# Nanobody mutations against a Xanthomonadales L-asparaginase

The nanobody covers a patch of β-strands and adjoining loops on its target, an L-asparaginase from Xanthomonadales. This surface mixes leucine, valine and phenylalanine side chains with polar groups.

Target sequence: MNATRQAIAKAMDDSAAAWTAGDLDGFMRLYEDAPTTRYINAHGMVTGYAAIRAAYAPRFSAATGKPMGKLRLELIDVQQLGPQHAFVIGRYHLAQPDGSEATGITTLLFHAHDGQWHIVVDHTS

Starting nanobody: QVQLVESGGGLVQAGGSLRLSCAASGSIASFIMLGWYRQAPGKQRELVAAIFSDGTIEYADSVKGRFTLSRDNAKNTVYLQMNSLKPEDTAVYYCNVIYGRQYWGQGTQVTVSS

Structure prediction before any mutation:
């Protein structure tokens, strides 16, 4: 529990810092690089790491003129389901330059390779 | 709401076999996790076997090679085939399904006599 929670918290923190820094590759490192990896939100479902990356890529483009904002990922609950899988509930906080904040619940399934935890299902509202 | 009903538990001699079934009242096609946990008296509930939405199947080390997890999506049923049973496998076995919420069955007793 404690070691798994700490490893997942670090992976989530690193990804949030990468978002804030405009580093798409660093942000995407949290996701499992597999064709089965899924991202789900209110608009639909994206399947596959490459498709998820492509969906995020415009947001990281300087051509948008939109700053990234400061992302923080709050870890609410971690339930280890087995040696290599954990179910996570978190909350994202995106502080935008205009003073507003976007927030929502994220529900994540993580899979471990060699002690490195990656998202295989991301359902973010 | 998903309701889970386990069956197939009972008393068996060491070396014997049992097949546990878990019938779900709703569809299990869009699952995050399907599997079985067990709890022996005085012990914490532990994973026995599970299939995850990424296609990975995990087994507890103590059951690898003896237990096989399978499912029938048309029947919304998850199975645990338990072979070469040992007294150490004695426990209440719980079906567990996750897809938005976590659902548990009420458990089925497996008792392996030596």
């Amino acid at each position: 529990m404690n070691a798994t929670r700490q490893a997942i918290a670090k992976a989530m923190d690193d990804s949030a810092a990468a978002w804030t820094a405009g580093d798409l590759d660093g942000f995407m490192r949290l996701y499992e690089d597999a064709p089965t990896t899924r991202y789900i939100n209110a608009h639909g479902m994206v399947t596959g790491y490459a498709a998820i990356r492509a969906a995020y890529a415009p947001r990281f483009s300087a051509a948008t003129g939109k700053p990234m904002g400061k992302l923080r990922l709050e870890l609410i609950d971690v339930q280890q389901l087995g040696p290599q899988h954990a179910f996570v509930i978190g909350r994202y906080h995106l502080a935008q330059p205009d003073g507003s904040e976007a927030t929502g619940i994220t529900t994540l399934l993580f899979h471990a390779h060699d002690g490195q935890w990656h998202i295989v299902v991301d359902h973010t509202s | 709401q998903v309701q889970l009903v386990e069956s197939g538990g009972g008393l068996v001699q060491a070396g014997g076999s049992l097949r546990l079934s878990c019938a779900a009242s709703g569809s299990i096609a869009s699952f995050i996790m399907l599997g079985w946990y067990r709890q022996a008296p005085g012990k914490q509930r532990e994973l026995v076997a599970a299939i995850f939405s990424d296609g990975t199947i995990e087994y507890a080390d103590s059951v690898k090679g003896r237990f096989t997890l399978s499912r029938d999506n048309a029947k919304n049923t998850v199975y645990l085939q338990m072979n070469s049973l040992k007294p150490e496998d004695t426990a209440v076995y719980y079906c567990n399904v996750i897809y938005g919420r976590q659902y548990w069955g009420q458990g089925t007793q497996v008792t392996v006599s030596s």

Residues are numbered sequentially along each chain, without an antibody numbering scheme. All structures and binding changes here are computed, and none is measured. Each design mutates the parent sequence, meaning the best one so far, and is compared with it. All mutations are in the binder.

## 1. E58S

With E58S, the binder is predicted to bind the target less strongly. In CDR2, Glu58 lies against target Gly82, Gln84 and His85, hydrogen bonding to the Gln84 backbone and to His85. Serine is probably too short to span that gap, and the variant has no reliable placement on the target.

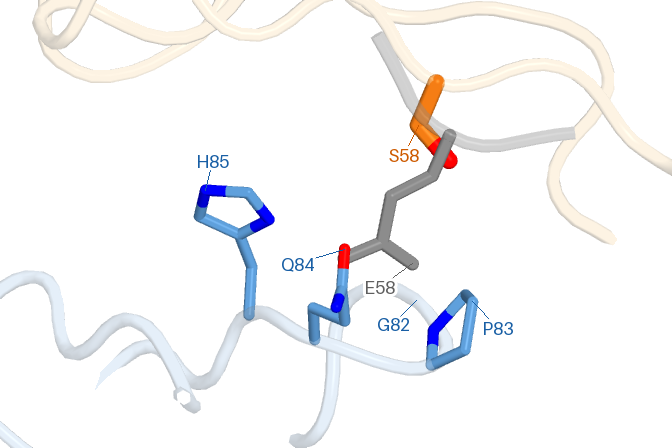
E58S beside target Gly82, Gln84 and His85, with the old side chain gray, the new one orange and target residues blue. These views use one predicted model apiece and draw its polar contacts as dashes; some don't hold up in repeat predictions, and the text doesn't count them.

## 2. Q102A

Carrying Q102A, the binder forms a weaker predicted interaction than the parent does. Gln102 in CDR3 hydrogen bonds to target Gln79, which alanine's methyl group cannot do. Losing that bond may be why the binding mode becomes uncertain.

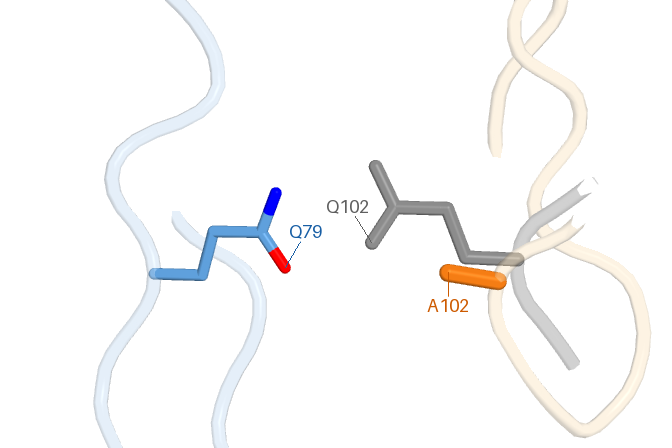
Q102A and target Gln79.

## 3. D54W

Consider D54W: the predicted affinity falls. Asp54 in CDR2 hydrogen bonds to target His85 and rests against Val120. Tryptophan removes the acceptor and adds a bulky ring, and either change could account for the poorly defined complex.

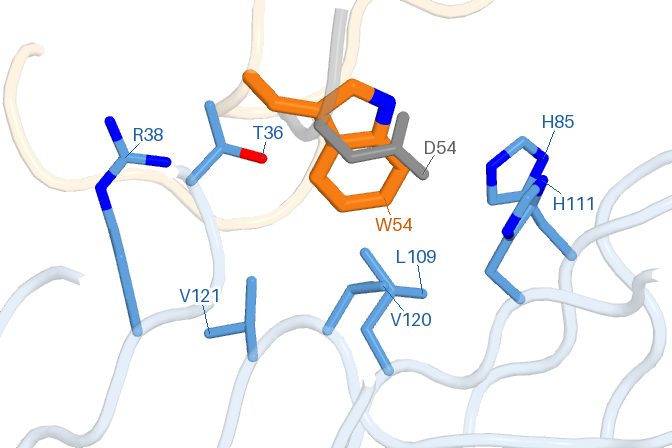
D54W near target Arg38, His85 and Val120.

## 4. F52L+D54G+I98V

For predicted binding, F52L+D54G+I98V is detrimental. Phe52 in CDR2 covers target Leu81, His85 and Leu109, while Ile98 in CDR3 meets Leu81 and Phe87. The mutations shrink both hydrophobic side chains and remove the Asp54 hydrogen bond. No dependable pose results, and the three effects cannot be separated.

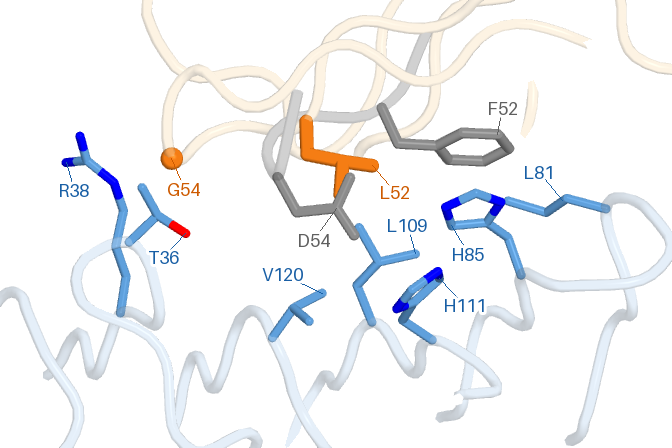
F52L and D54G near target Leu81, His85, Leu109 and Val120.

## 5. F52L+D54G+E58I

F52L+D54G+E58I is expected to leave the binder binding less tightly. All three original CDR2 side chains touch target His85, two through hydrogen bonds that glycine and isoleucine side chains cannot make. Disturbing so much around one histidine plausibly explains the uncertain docking.

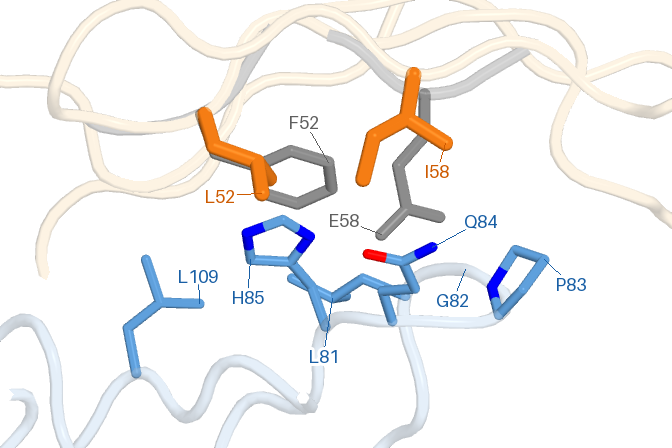
E58I and F52L near target Leu81, Gln84, His85 and Leu109.

## 6. F52L

If the binder takes F52L alone, its computed binding weakens. Leucine is still hydrophobic, but it lacks the broad, flat ring that bridges target Leu81, His85 and Leu109. The variant finds no clear pose, suggesting that shape matters here as well as hydrophobicity.

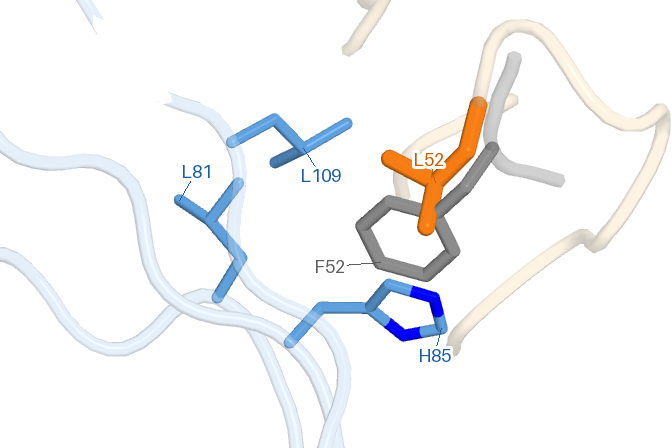
F52L with target Leu81, His85 and Leu109.

## 7. T56I

Carrying T56I, the binder has a stronger predicted interaction than the parent. Thr56 in CDR2 lies against target His85. Isoleucine keeps that contact and also reaches His111, while binder Asp54 now packs against His85 too. Replacing a hydroxyl with an ethyl group probably covers the histidine rings better. This design becomes the parent sequence.

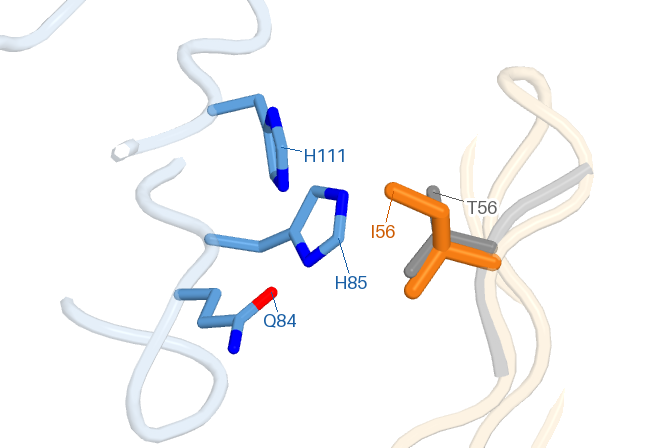
T56I beside target Gln84, His85 and His111.

## 8. F52L

Consider F52L on the Ile56 parent: the predicted affinity drops sharply. The ring over target Leu81, His85 and Leu109 is gone again, and the binder's position is unresolved. The extra packing from Ile56 apparently cannot substitute for it.

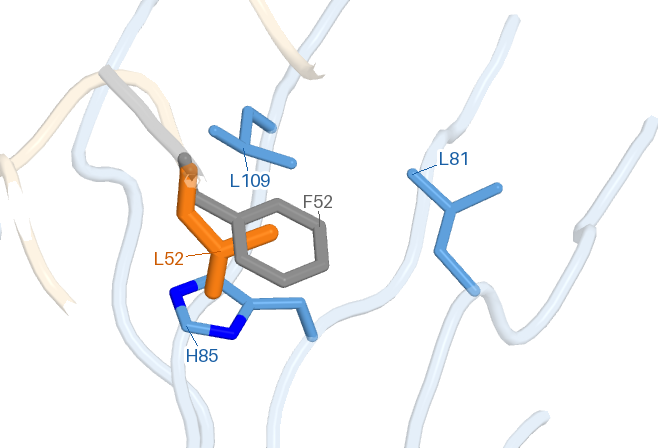
F52L facing target Leu81, His85 and Leu109.

## 9. I32Y+D54Q+G100S

In terms of modelled binding, I32Y+D54Q+G100S is beneficial. Ile32 in CDR1 packs only against target Leu109. Tyr32 spreads across Phe87, Thr107, Leu108, Leu109 and Val121, and hydrogen bonds to both the backbone and side chain of Thr107. An aromatic ring tipped with a hydroxyl suits this hydrophobic patch and its polar rim.

Gln54 keeps the His85 hydrogen bond and the Val120 contact, but no longer packs against His85. Gly100 in CDR3 grazes target Phe87, and Ser100 also brushes Thr107 and His123. Elsewhere, the binder's Phe31 backbone gains a hydrogen bond to target Arg38, while the bond from Gln102 to target Gln79 disappears. Tyrosine makes the most visible change, but the gain belongs to the set, which is carried forward whole.

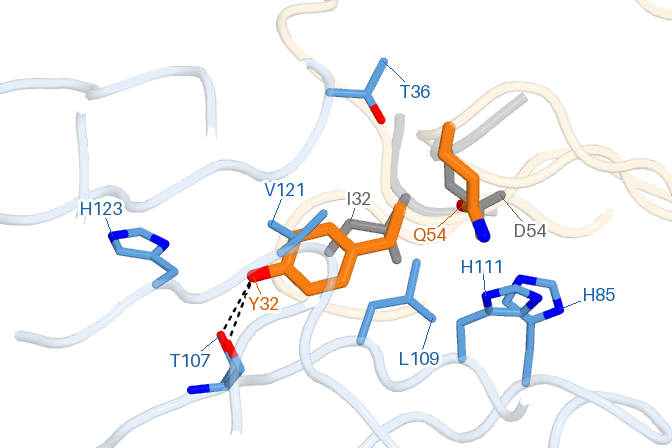
I32Y and D54Q among target His85, Thr107, Leu109 and Val121.

## 10. Y32I+F52Q+S100I

Y32I+F52Q+S100I is predicted to loosen binding greatly. It removes both aromatic rings that meet target Leu109, along with the tyrosine's bonds to Thr107, and puts a bulkier group at the lightly engaged position 100. No trustworthy complex emerges, probably because so much packing is lost at once.

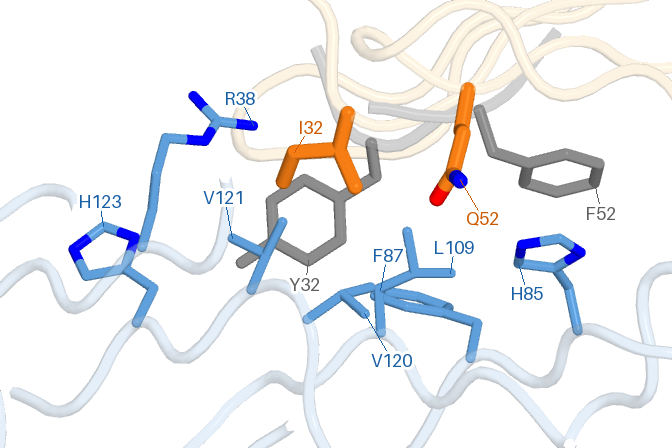
Y32I and F52Q near target His85, Phe87, Leu109 and Val121.

## 11. A29S

If the binder takes A29S, it is expected to bind about as strongly as before. Neither alanine nor serine at this CDR1 position makes a lasting contact with the target, so the added hydroxyl seems to have little to act on. The parent keeps Ala29.

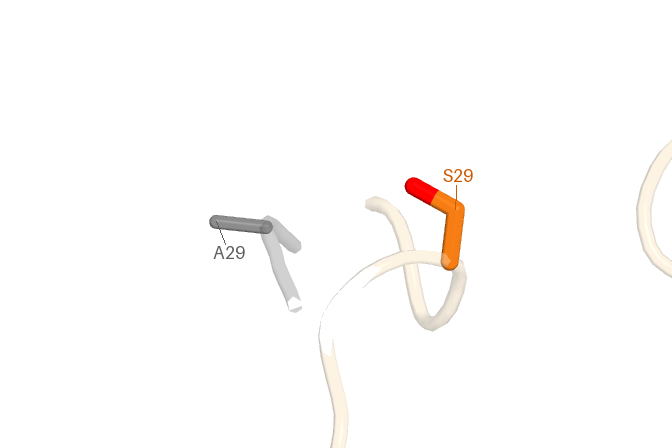
A29S, with no target residue close enough to be drawn.

## 12. S30D+Y32G+E58I

Carrying S30D+Y32G+E58I, the binder forms a much weaker predicted interaction, with no settled orientation. Ser30 in CDR1 only skims target Arg38 and Met45. Aspartate could in principle pair with the arginine, but any benefit is hidden, likely by the loss of the Tyr32 ring and the Glu58 hydrogen bonds.

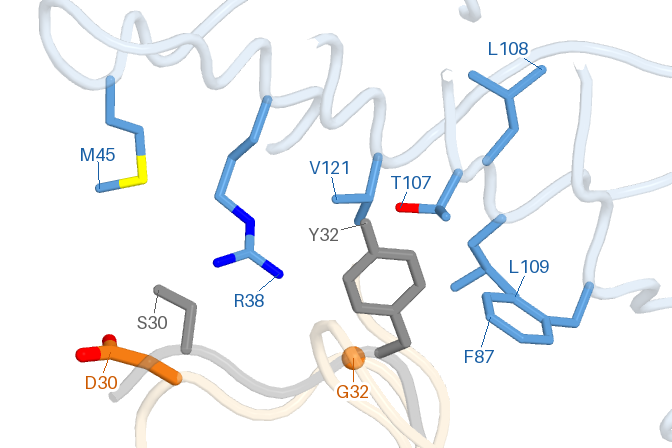
Y32G and S30D near target Arg38, Met45, Thr107 and Leu109.

## 13. E58L

Consider E58L: the computed affinity is far lower, and the pose is uncertain. Leucine offers more bulk than serine, but its side chain cannot hydrogen bond to the target's Gln84 backbone or His85. Together, the two single mutations suggest that this site needs both reach and a polar tip.

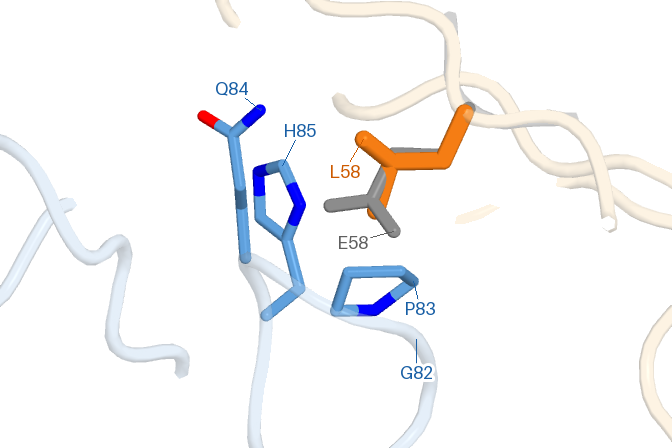
E58L beside target Gly82, Gln84 and His85.

## 14. Y32R

For predicted binding, Y32R is strongly detrimental, and the binder has no well-defined seat. Arginine is long and can donate hydrogen bonds, but it brings a flexible, charged group to target Phe87, Leu109 and Val121. It probably cannot reproduce the tyrosine's packing or its fit to Thr107.

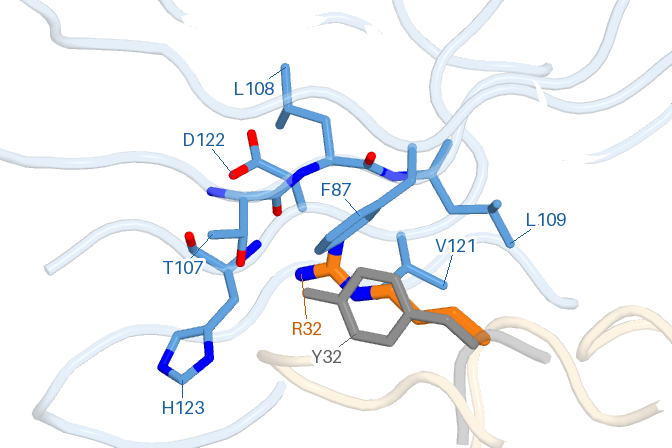
Y32R near target Phe87, Thr107, Leu109 and Val121.

## 15. S30N+Y99L

S30N+Y99L is expected to leave the binder binding much more tightly. Where Ser30 only brushes the target, Asn30 hydrogen bonds through its backbone to Arg38. Position 99 in CDR3 has no persistent target contact as either tyrosine or leucine, but its neighbor Ser100 gains a hydrogen bond to target Thr107.

Neither new bond uses a mutated side chain, so the mutations may act by adjusting loop shape. The contacts do not fully explain a gain this large, and neither mutation is tested alone. Both enter the parent sequence.

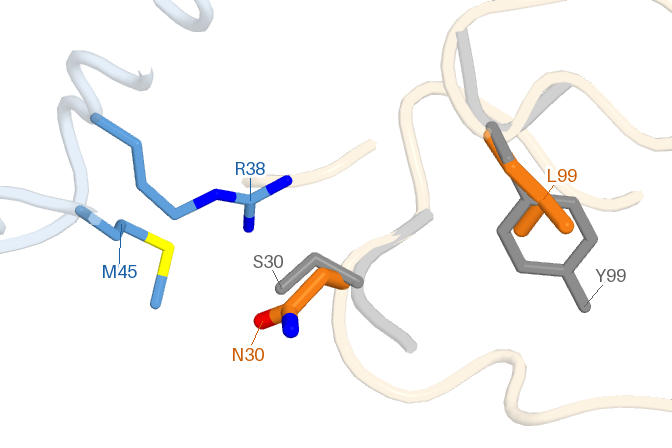
S30N and Y99L, with target Arg38 and Met45.

## 16. F52L+Q54G+S100D

If the binder takes F52L+Q54G+S100D, it is predicted to bind far less strongly. The mutations remove the Phe52 ring, the Gln54 bond to target His85, and the serine hydroxyl that in this parent bonds to Thr107 and His123. The complex is poorly defined, and since F52L is damaging by itself, little can be inferred about the other two.

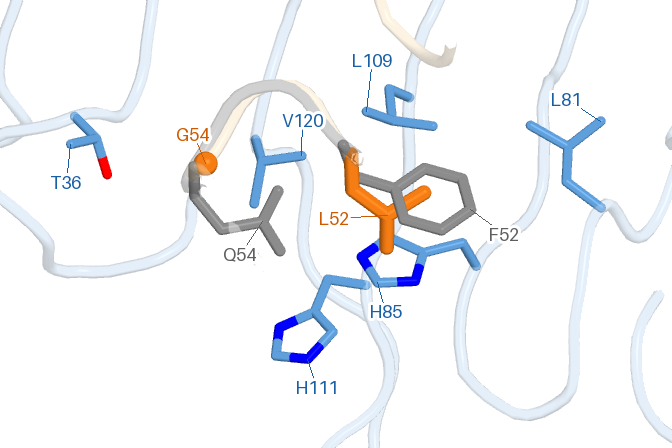
F52L and Q54G near target Leu81, His85, Leu109 and Val120.

## 17. F52I+E58L

Carrying F52I+E58L, the binder has a far weaker modelled interaction and no convincing pose. Two aliphatic side chains replace the ring and the carboxylate that meet target His85. E58L is costly alone, so this pair does not show how isoleucine itself fares at position 52.

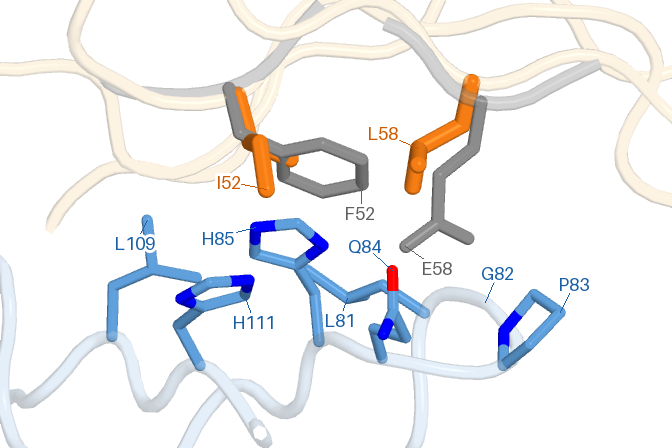
E58L and F52I near target Leu81, Gln84, His85 and Leu109.

## 18. S100D

Consider S100D: the predicted affinity is essentially unchanged. Ser100 hydrogen bonds to target Thr107 and His123, whereas aspartate only lightly touches these two and Phe87. The serine's bonds therefore seem to contribute little, although the parent keeps Ser100.

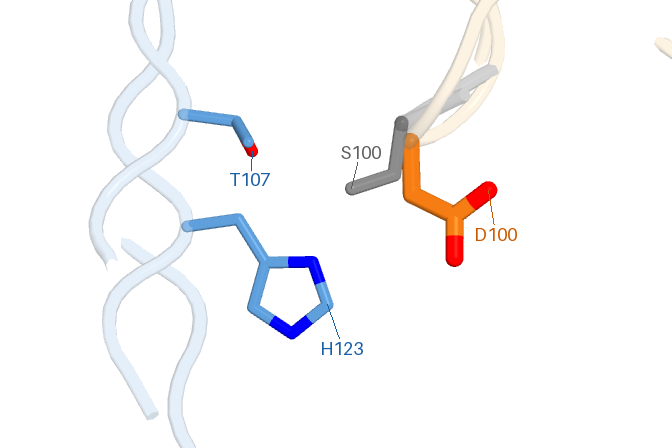
S100D beside target Thr107 and His123.

## 19. F52L+S100D

F52L+S100D is highly detrimental to computed binding, and the binder cannot be placed with confidence. Because S100D alone is neutral on this parent, the likely cause is the loss of the Phe52 ring from target Leu81, His85 and Leu109.

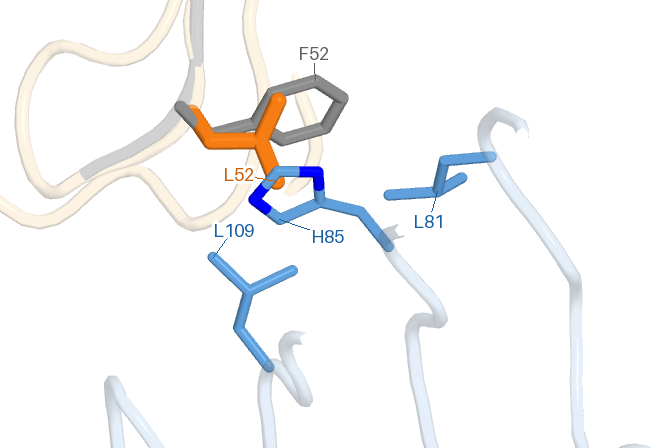
F52L next to target Leu81, His85 and Leu109.

## The best design

Design 15 is the best overall. It carries S30N+I32Y+D54Q+T56I+Y99L+G100S relative to the start, has a confidently modelled interface, and is predicted to bind far more strongly than the starting nanobody.

Its sequence: QVQLVESGGGLVQAGGSLRLSCAASGSIANFYMLGWYRQAPGKQRELVAAIFSQGIIEYADSVKGRFTLSRDNAKNTVYLQMNSLKPEDTAVYYCNVILSRQYWGQGTQVTVSS

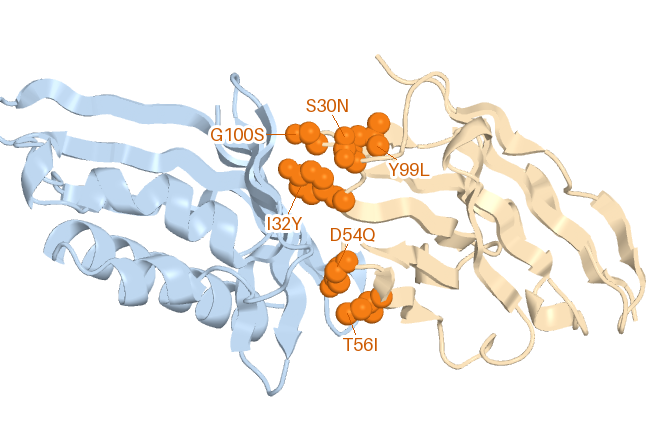
The whole complex, with the target pale blue, the binder pale orange and side chains that differ from the start as orange spheres.

## What this target wants

The predictions favor two aromatic side chains on the hydrophobic strands: binder Phe52 over target Leu81, His85 and Leu109, and binder Tyr32 over Phe87, Leu109 and Val121, bonding to Thr107. Binder Met33, Ile98 and framework Tyr37 also engage target Leu81, though none is tested alone.

Around target His85, they favor a long hydrogen-bonding glutamate at binder position 58, a hydrophobic isoleucine at 56, and an acceptor such as glutamine or aspartate at 54. In the best design, the backbones of binder Asn30 and Phe31 hold target Arg38, with Leu99 possibly helping indirectly. Positions 29 and 100 tolerate the small polar substitutions tried.

The predictions disfavor leucine at 52, arginine at 32, tryptophan at 54, and serine or leucine at 58. Alanine at 102 also weakens predicted binding in the starting nanobody, although the best design does without that glutamine's hydrogen bond.